# Reshaping a minibinder for a plant CRM domain

Our target is the CRM domain of chloroplastic CRS2-associated factor 1 from Arabidopsis thaliana.

Here is its sequence: EGLTRQEATNMRRKGRELMPICKLGKNGVYCDLVKNVKEAFEVCELVRIDCQGMKGSDFRKIGAKLKDLVPCVLVSFENEQILIWRGREWKSSLTTP

And here is the 86-residue minibinder we start from: SPAEKLQKKIQKLFNAANNLMLEARRNPEKLSKKAIKERIKKANKYIKETKKAIKKADKGSDNYKDAKETLKGFKKTKEEFKELLQ

Predicted complex (target, then binder):
Amino acid sequence: EGLTRQEATNMRRKGRELMPICKLGKNGVYCDLVKNVKEAFEVCELVRIDCQGMKGSDFRKIGAKLKDLVPCVLVSFENEQILIWRGREWKSSLTTP
Amino acid sequence: SPAEKLQKKIQKLFNAANNLMLEARRNPEKLSKKAIKERIKKANKYIKETKKAIKKADKGSDNYKDAKETLKGFKKTKEEFKELLQ
């Protein structure tokens, strides 16, 4: 994951103050998760996803899917929240035709 | 149901808050002062709508928590636009 213990602790603290970019749960998804994460990473290093009410096995599946589709570092998935960091070597994927 | 209708309204507000935040941060240098003022006005309208949703939601419900978090998002974005005017 590439994070020091101090970095992870600081990111968890900051993550608690973030508005989530997406909410997941038994009532469905408020947004397009992959799209929202990619857009958020253009302007934020940290992104929070609210999965309140979701089962723990579903957490892991979502985290695994995100890592497959978007370069990111998993910081935590405690208290039914997923916190991800875009990484030290992140490069914008935005291009102009 | 009334709770489901409220949830859908809050969902739309939540998505609007994220979109407005992106507008403030993605390319702020491309926004004219007029465009920034229009976004502040838009934020004020969304804040009013979100406060109404909070009043309709049962305290402690998911609707209440989501609407309160959405309100914080709009307020923060409004302040970011105001800073761009200075």

Every structure and every change in binding you will meet is a prediction, and none has been measured.

## Mutant 1

We begin with Asn15Asp + Asn18Arg + Gly73Asp, and the calculation disfavors it. Beforehand, the binder's Asn15 and Asn18, on helix 1, graze target Tyr30 and the Met19 to Ile21 stretch respectively, while Gly73, on helix 3, brushes target Met19. The mutant cannot be placed reliably on the target, so we cannot say what its new charges do. The starting sequence remains our working design.

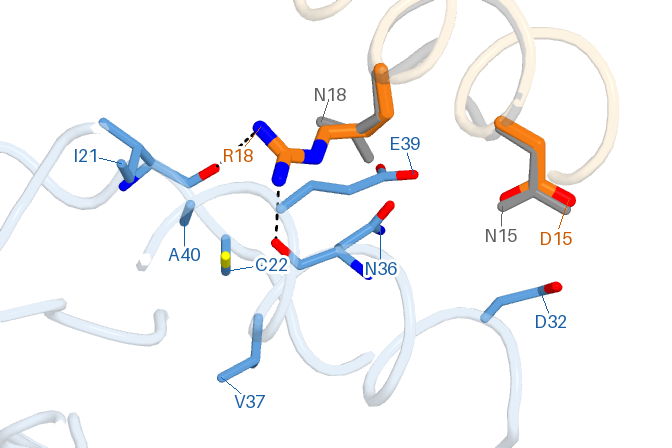
Asn18Arg and Asn15Asp near target Ile21, Asn36 and Glu39, with the old binder laid onto the new pose, old side chains gray, new ones orange and target residues blue. Only one of the repeated predictions is pictured each time, with dashes for its possible hydrogen bonds; the text follows the consensus of the predictions, so the two can differ.

## Mutant 2

Gln11Trp + Asn18Trp + Arg26Tyr + Thr70Ile is predicted to be harmful. All the original side chains touch lightly: binder Gln11, for instance, skims target Val29 and Tyr30, and binder Arg26, in a loop, skims target Glu39 and Val43. You might expect greasier groups to tighten such contacts, but no dependable binding arrangement emerges.

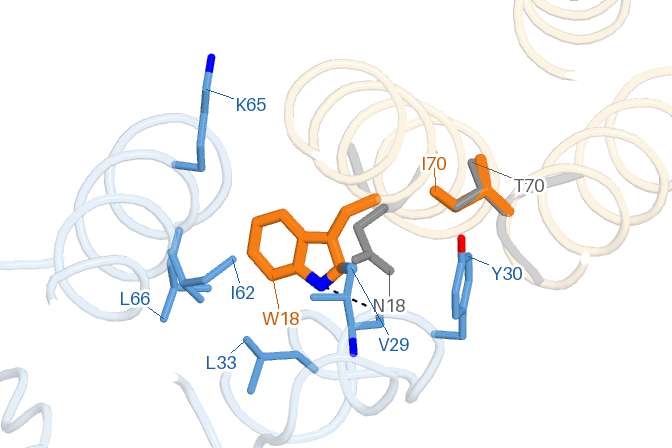
Asn18Trp and Thr70Ile near target Val29, Tyr30 and Leu33, with the old binder overlaid on the new pose.

## Mutant 3

The calculation disfavors Gln7Ile + Phe14Val + Asn15Asp + Arg25Leu, all on helix 1. In the working design, Phe14 lies against target Met19, Pro20, Ile21, Cys22 and Tyr30, and Arg25 rests on target Val43. Valine may be too small to cover that largely nonpolar patch, though an uncertain pose and the accompanying substitutions leave this a guess.

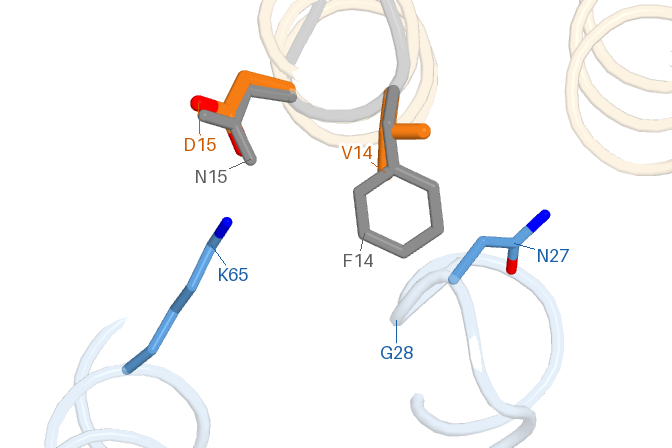
Phe14Val and Asn15Asp near target Asn27, Gly28 and Lys65, with the old binder overlaid on the new pose.

## Mutant 4

Next comes Gln11Met + Asn18Lys + Glu69Tyr, predicted to be harmful. The binder's Gln11 and Asn18 make only glancing contacts, but Glu69, on helix 3, leans on target Pro20 and forms a salt bridge with target Arg48. Tyrosine cannot supply that charge. Whether this matters is unclear, since the mutant's placement is unreliable.

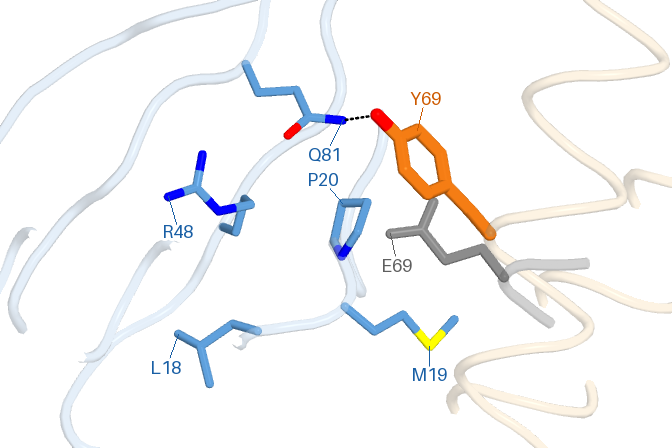
Glu69Tyr beside target Met19, Pro20 and Arg48.

## Mutant 5

Asn15Leu, on its own, is disfavored by the calculation. The binder's asparagine just reaches target Tyr30, and leucine would seem a reasonable neighbor for an aromatic ring. We get no trustworthy view of the leucine, however, and the contacts leave the result unexplained.

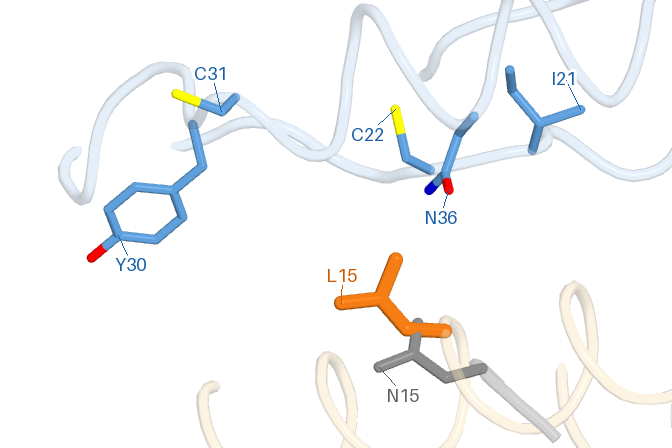
Asn15Leu beside target Cys22, Tyr30 and Asn36.

## Mutant 6

Leu22His is predicted to be harmful. Leu22, on the binder's first helix, lightly touches Glu39, Ala40 and Val43 on a target helix. A polar imidazole may suit that spot less well than leucine, but the new geometry is too uncertain to check.

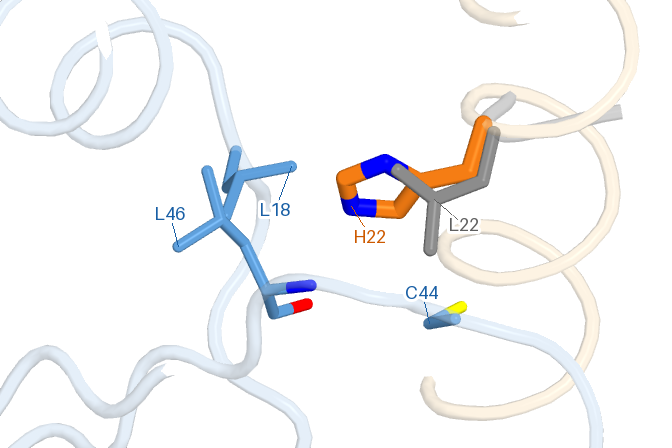
Leu22His near target Leu18, Cys44 and Leu46, with the old binder overlaid on the new pose.

## Mutant 7

Now take Asp66Gln, which the calculation disfavors. The binder's Asp66, on helix 3, sits against target Lys23 in a salt bridge, while also lying near the like charge of target Asp50. Glutamine removes attraction and repulsion together. Perhaps the attraction counts for more, although we have no reliable pose to confirm it.

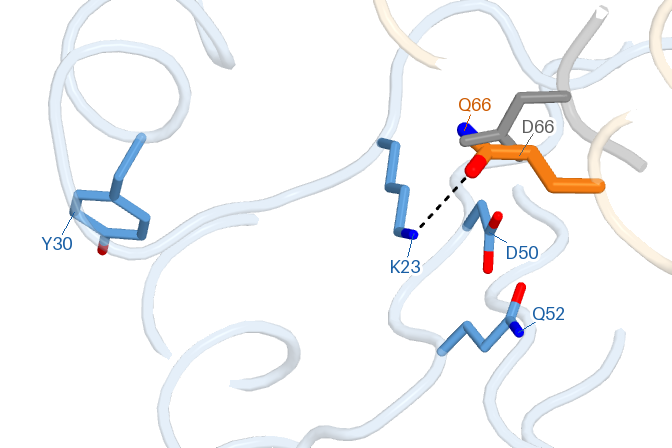
Asp66Gln beside target Lys23, Asp50 and Gln52.

## Mutant 8

Gln11Phe + Phe14Trp + Asn18Met + Thr70Tyr is predicted to be harmful. This enlarges the binder ring already resting on target Met19 through Cys22, and replaces lightly touching polar residues with bulkier, more hydrophobic ones. Crowding is conceivable, but the binder finds no well-defined position in which we could see it.

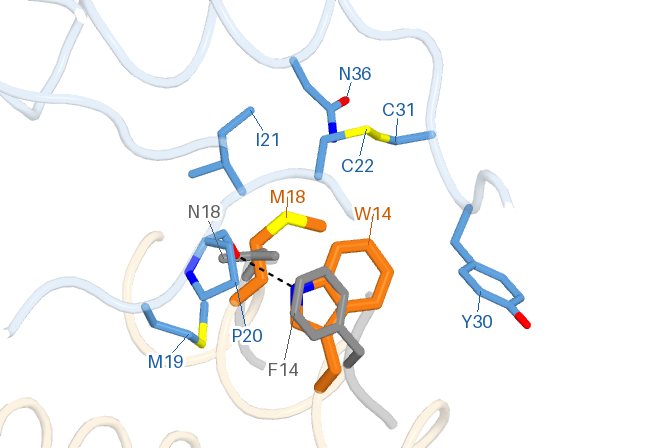
Phe14Trp and Asn18Met beside target Met19, Pro20, Ile21 and Tyr30.

## Mutant 9

The calculation disfavors Gln7Trp + Gln11Trp + Lys65Leu + Thr70Leu. The binder's Lys65, on helix 3, donates a hydrogen bond to target Gln52, which a leucine side chain cannot do. The other positions only skim target Asn27, Val29, Tyr30 and Met19. With the new complex unresolved, we cannot assign blame.

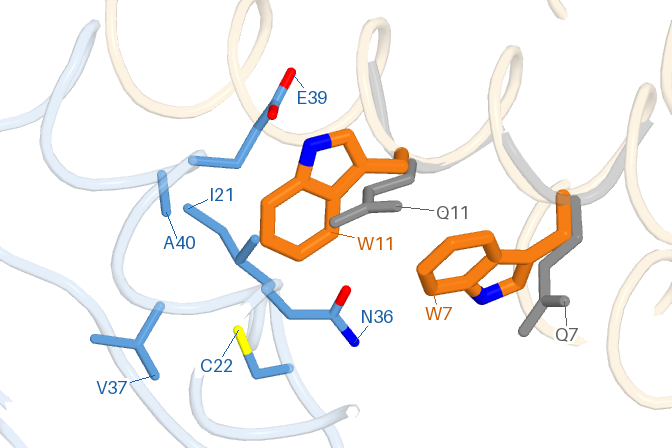
Gln11Trp and Gln7Trp near target Ile21, Asn36 and Glu39, with the old binder overlaid on the new pose.

## Mutant 10

Gln7Ala + Gln11Ser + Leu22Tyr is predicted to be harmless, with no real gain. The binder's glutamines, which graze target Asn27, Val29 and Tyr30, shrink, while the leucine facing target Val43 becomes a ring. The resulting contacts are uncertain, and we keep the starting sequence.

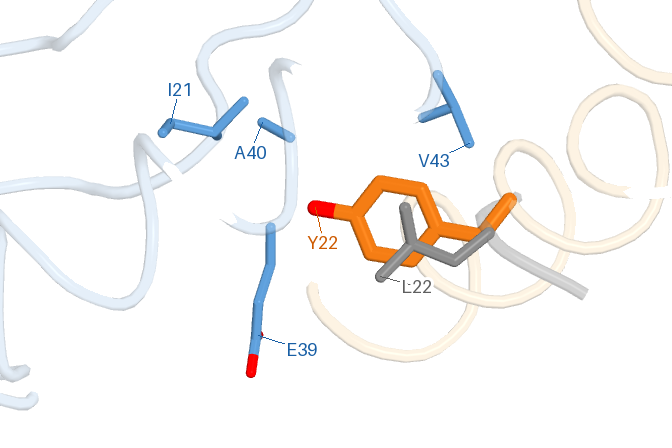
Leu22Tyr beside target Glu39, Ala40 and Val43.

## Mutant 11

Glu69Gln comes out neutral in the calculation, and we leave it behind. The amide keeps the side chain's shape but gives up both the salt bridge to target Arg48 and the repulsion from target Asp50. Those effects might cancel, though the mutant's pose is too doubtful to tell.

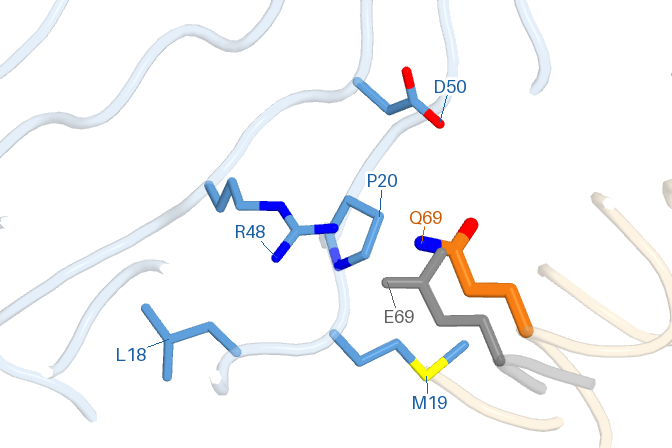
Glu69Gln beside target Pro20, Arg48 and Asp50.

## Mutant 12

Leu22Ile is predicted to be helpful, and it enters the working design. Leucine brushes target Glu39, Ala40 and Val43, whereas isoleucine brushes only Val43. Moving the branch toward the backbone may fit this surface better, but these light contacts do not really explain the gain.

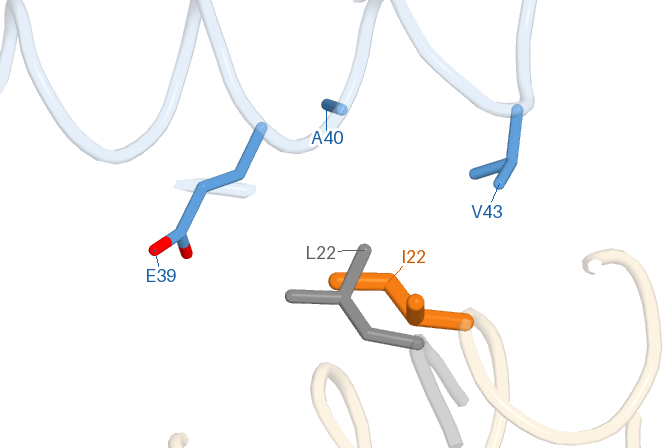
Leu22Ile beside target Glu39, Ala40 and Val43.

## Mutant 13

Asn18Arg + Met21Tyr + Asp62Tyr is favored by the calculation, and we carry all three forward. Where Asn18 hardly reaches the target, Arg18 lies along target Ile21 and Asn36, hydrogen-bonds to their backbones and forms a salt bridge with Glu39. Also on helix 1, Tyr21 keeps methionine's contact with target Cys44 and spreads onto Met19 and Ile21. On helix 3, Tyr62 trades aspartate's hydrogen bond to target Asn27 for one to Asp50, and rests on Gln52.

Elsewhere, binder Gln11 gains a hydrogen bond to target Lys23 and binder Arg26 settles on target Val43, while packing against target Tyr30 recedes. The longer reach of the new side chains plausibly helps, but we cannot divide the credit from this mutant.

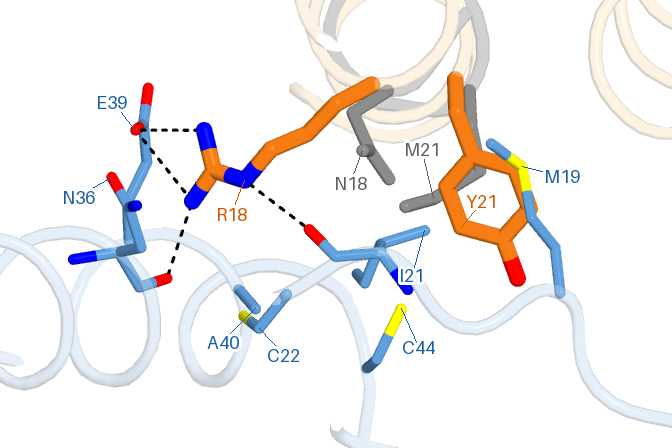
Asn18Arg and Met21Tyr beside target Met19, Ile21, Asn36, Glu39 and Cys44.

## Mutant 14

Lys65Arg is predicted to be harmless but no improvement, so it is not kept. The lysine by now only grazes target Gln52. Arginine hydrogen-bonds to that residue and to the backbone of target Asn79, and pairs with Glu80. However, the binder's Phe14 loses target Cys22, Tyr62 its bond to target Asp50, and Glu69 its bridge to target Arg48. The gains and losses may balance.

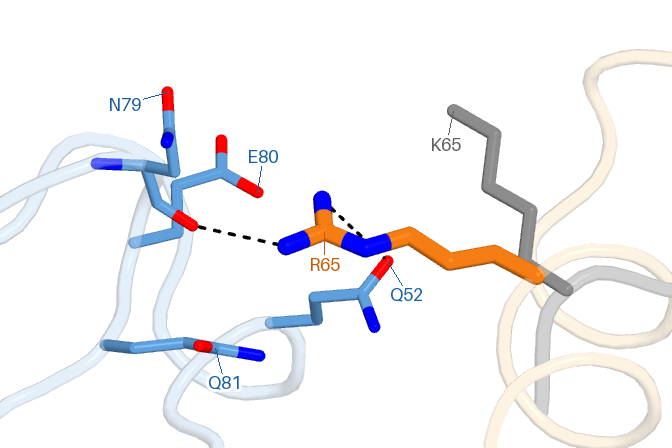
Lys65Arg beside target Gln52, Asn79 and Glu80.

## Mutant 15

The calculation disfavors Gln11Glu + Glu38Lys + Lys65Arg + Asp66Asn. Binder position 11 loses its hydrogen bond to target Lys23, and position 66 exchanges its salt bridge with that lysine for a hydrogen bond. Arg65 bonds to target Gln52, while position 38, on helix 2, has no stable contact either way. As in mutant 7, losing the charge of Asp66 is a plausible cause, though here it is not isolated.

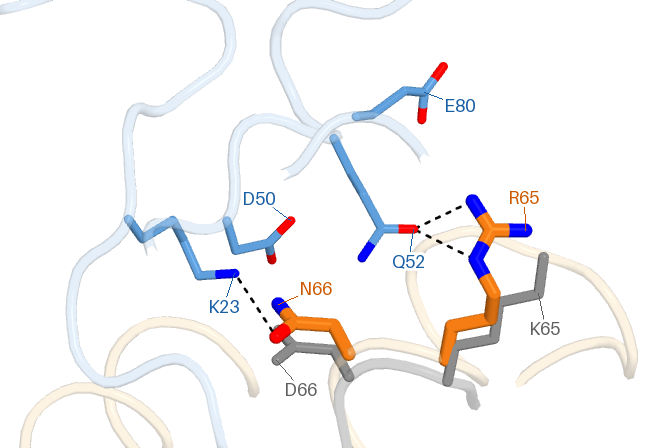
Asp66Asn and Lys65Arg beside target Lys23, Asp50 and Gln52.

## Mutant 16

Arg18Leu is predicted to be harmful. Leucine still contacts target Ile21, but the backbone hydrogen bonds, the packing on target Asn36 and the bridge to Glu39 disappear. Binder Phe14 also slips off target Ile21 and Cys22 toward Tyr30. This single substitution does isolate Arg18, and suggests that its charged, hydrogen-bonding tip helps hold helix 1 in place.

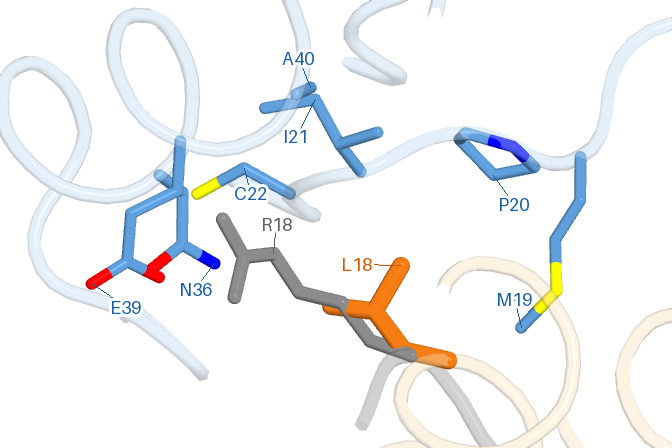
Arg18Leu beside target Ile21, Asn36 and Glu39.

## Mutant 17

With Gly73Asp, the calculation is indifferent, and the working design stays. Aspartate presses against target Met19, which glycine scarcely reaches. Meanwhile, binder Gln11 switches its hydrogen bond from target Lys23 to Tyr30, and binder Arg18 swaps its bonds to the target backbone for another hydrogen bond to Asn36. That rearrangement may offset the added packing.

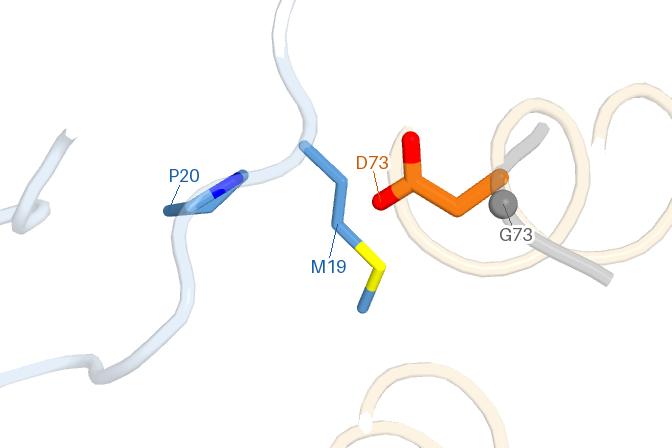
Gly73Asp beside target Met19 and Pro20.

## Mutant 18

Gln11Glu + Lys65Arg + Gly73Asp + Thr77Asn is predicted to be helpful and becomes the working design. On helix 3, Asp73 rests on target Met19, and Asn77 just reaches it where threonine made no lasting contact. Neither Glu11 nor Arg65 engages the target steadily, so position 11's bond to target Lys23 goes.

Binder Glu69 gains a hydrogen bond to target Gln52, but loses Arg48 and approaches the negative Asp50. Binder Tyr62 also loses its bond to that aspartate. These mixed contacts do not clearly explain the gain, and remember that Lys65Arg and Gly73Asp are each neutral alone.

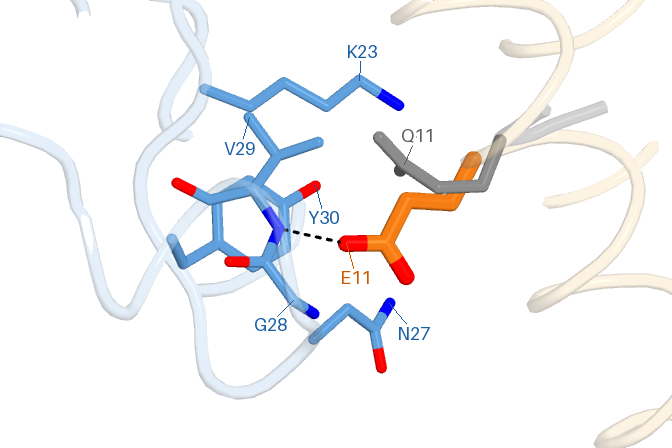
Gln11Glu with target Lys23, Asn27 and Tyr30.

## Mutant 19

Glu79Lys is predicted to be harmless, without benefit, and is not adopted. This helix 3 position makes no lasting target contact with either charge, which probably explains the tolerance. Binder Glu69 loses its hydrogen bond to target Gln52 at no apparent cost.

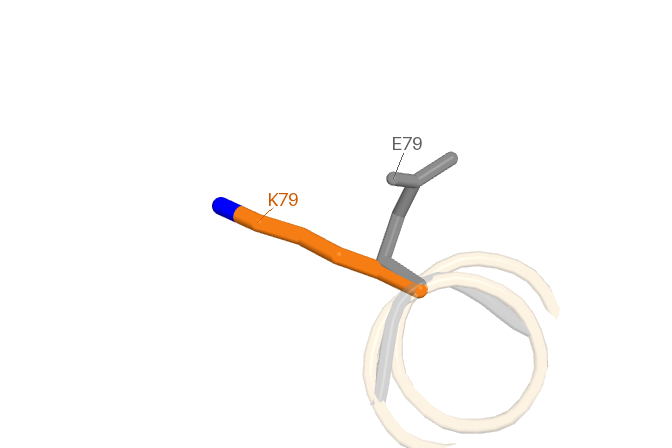
Glu79Lys, with no target residue close enough to be drawn.

## What this target wants

Our best design is mutant 18, which the calculation favors over the start by a large margin. It carries Gln11Glu + Asn18Arg + Met21Tyr + Leu22Ile + Asp62Tyr + Lys65Arg + Gly73Asp + Thr77Asn, and its interface is predicted with moderate confidence.

Here is its sequence: SPAEKLQKKIEKLFNAARNLYIEARRNPEKLSKKAIKERIKKANKYIKETKKAIKKADKGSYNYRDAKETLKDFKKNKEEFKELLQ

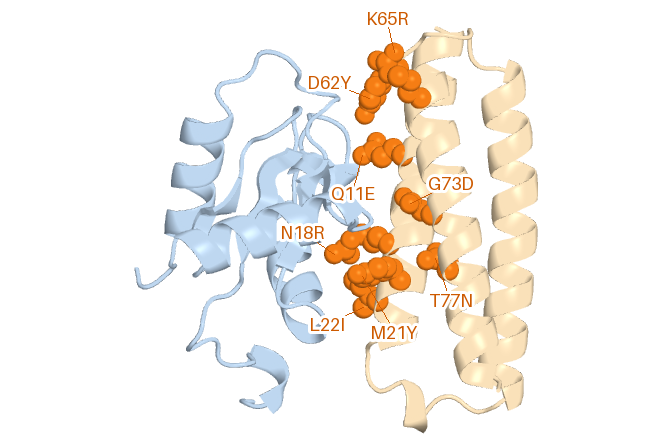
The whole final complex, with the target pale blue, the binder pale orange and side chains that differ from the start as orange spheres.

So what should you take away? On binder helix 1, the predictions favor covering the target's nonpolar stretch from Met19 to Cys22 with aromatic rings, Phe14 and Tyr21, the latter also reaching target Cys44. Between them they favor arginine at 18, able to bond to the target backbone and pair with Glu39. At 22 they prefer isoleucine, which joins binder Arg25 against target Val43, while binder Arg26 offers target Glu39 another positive partner.

On helix 3, the predictions favor keeping a negative charge at 66, opposite target Lys23. The best design also sets Tyr62 against target Gln52 and Gly53 and Asp73 against target Met19, though neither is shown to help alone. Binder positions 65, 69 and 79 each tolerate the single polar replacement tried.

As for what to avoid, the calculation disfavors neutralizing Asp66, putting leucine at 15 or 18, and putting histidine at 22. Combinations that resize Phe14 or add several hydrophobic groups at lightly touching positions also fare worse. The predictions point toward nonpolar packing supported by well-placed charges and hydrogen bonds.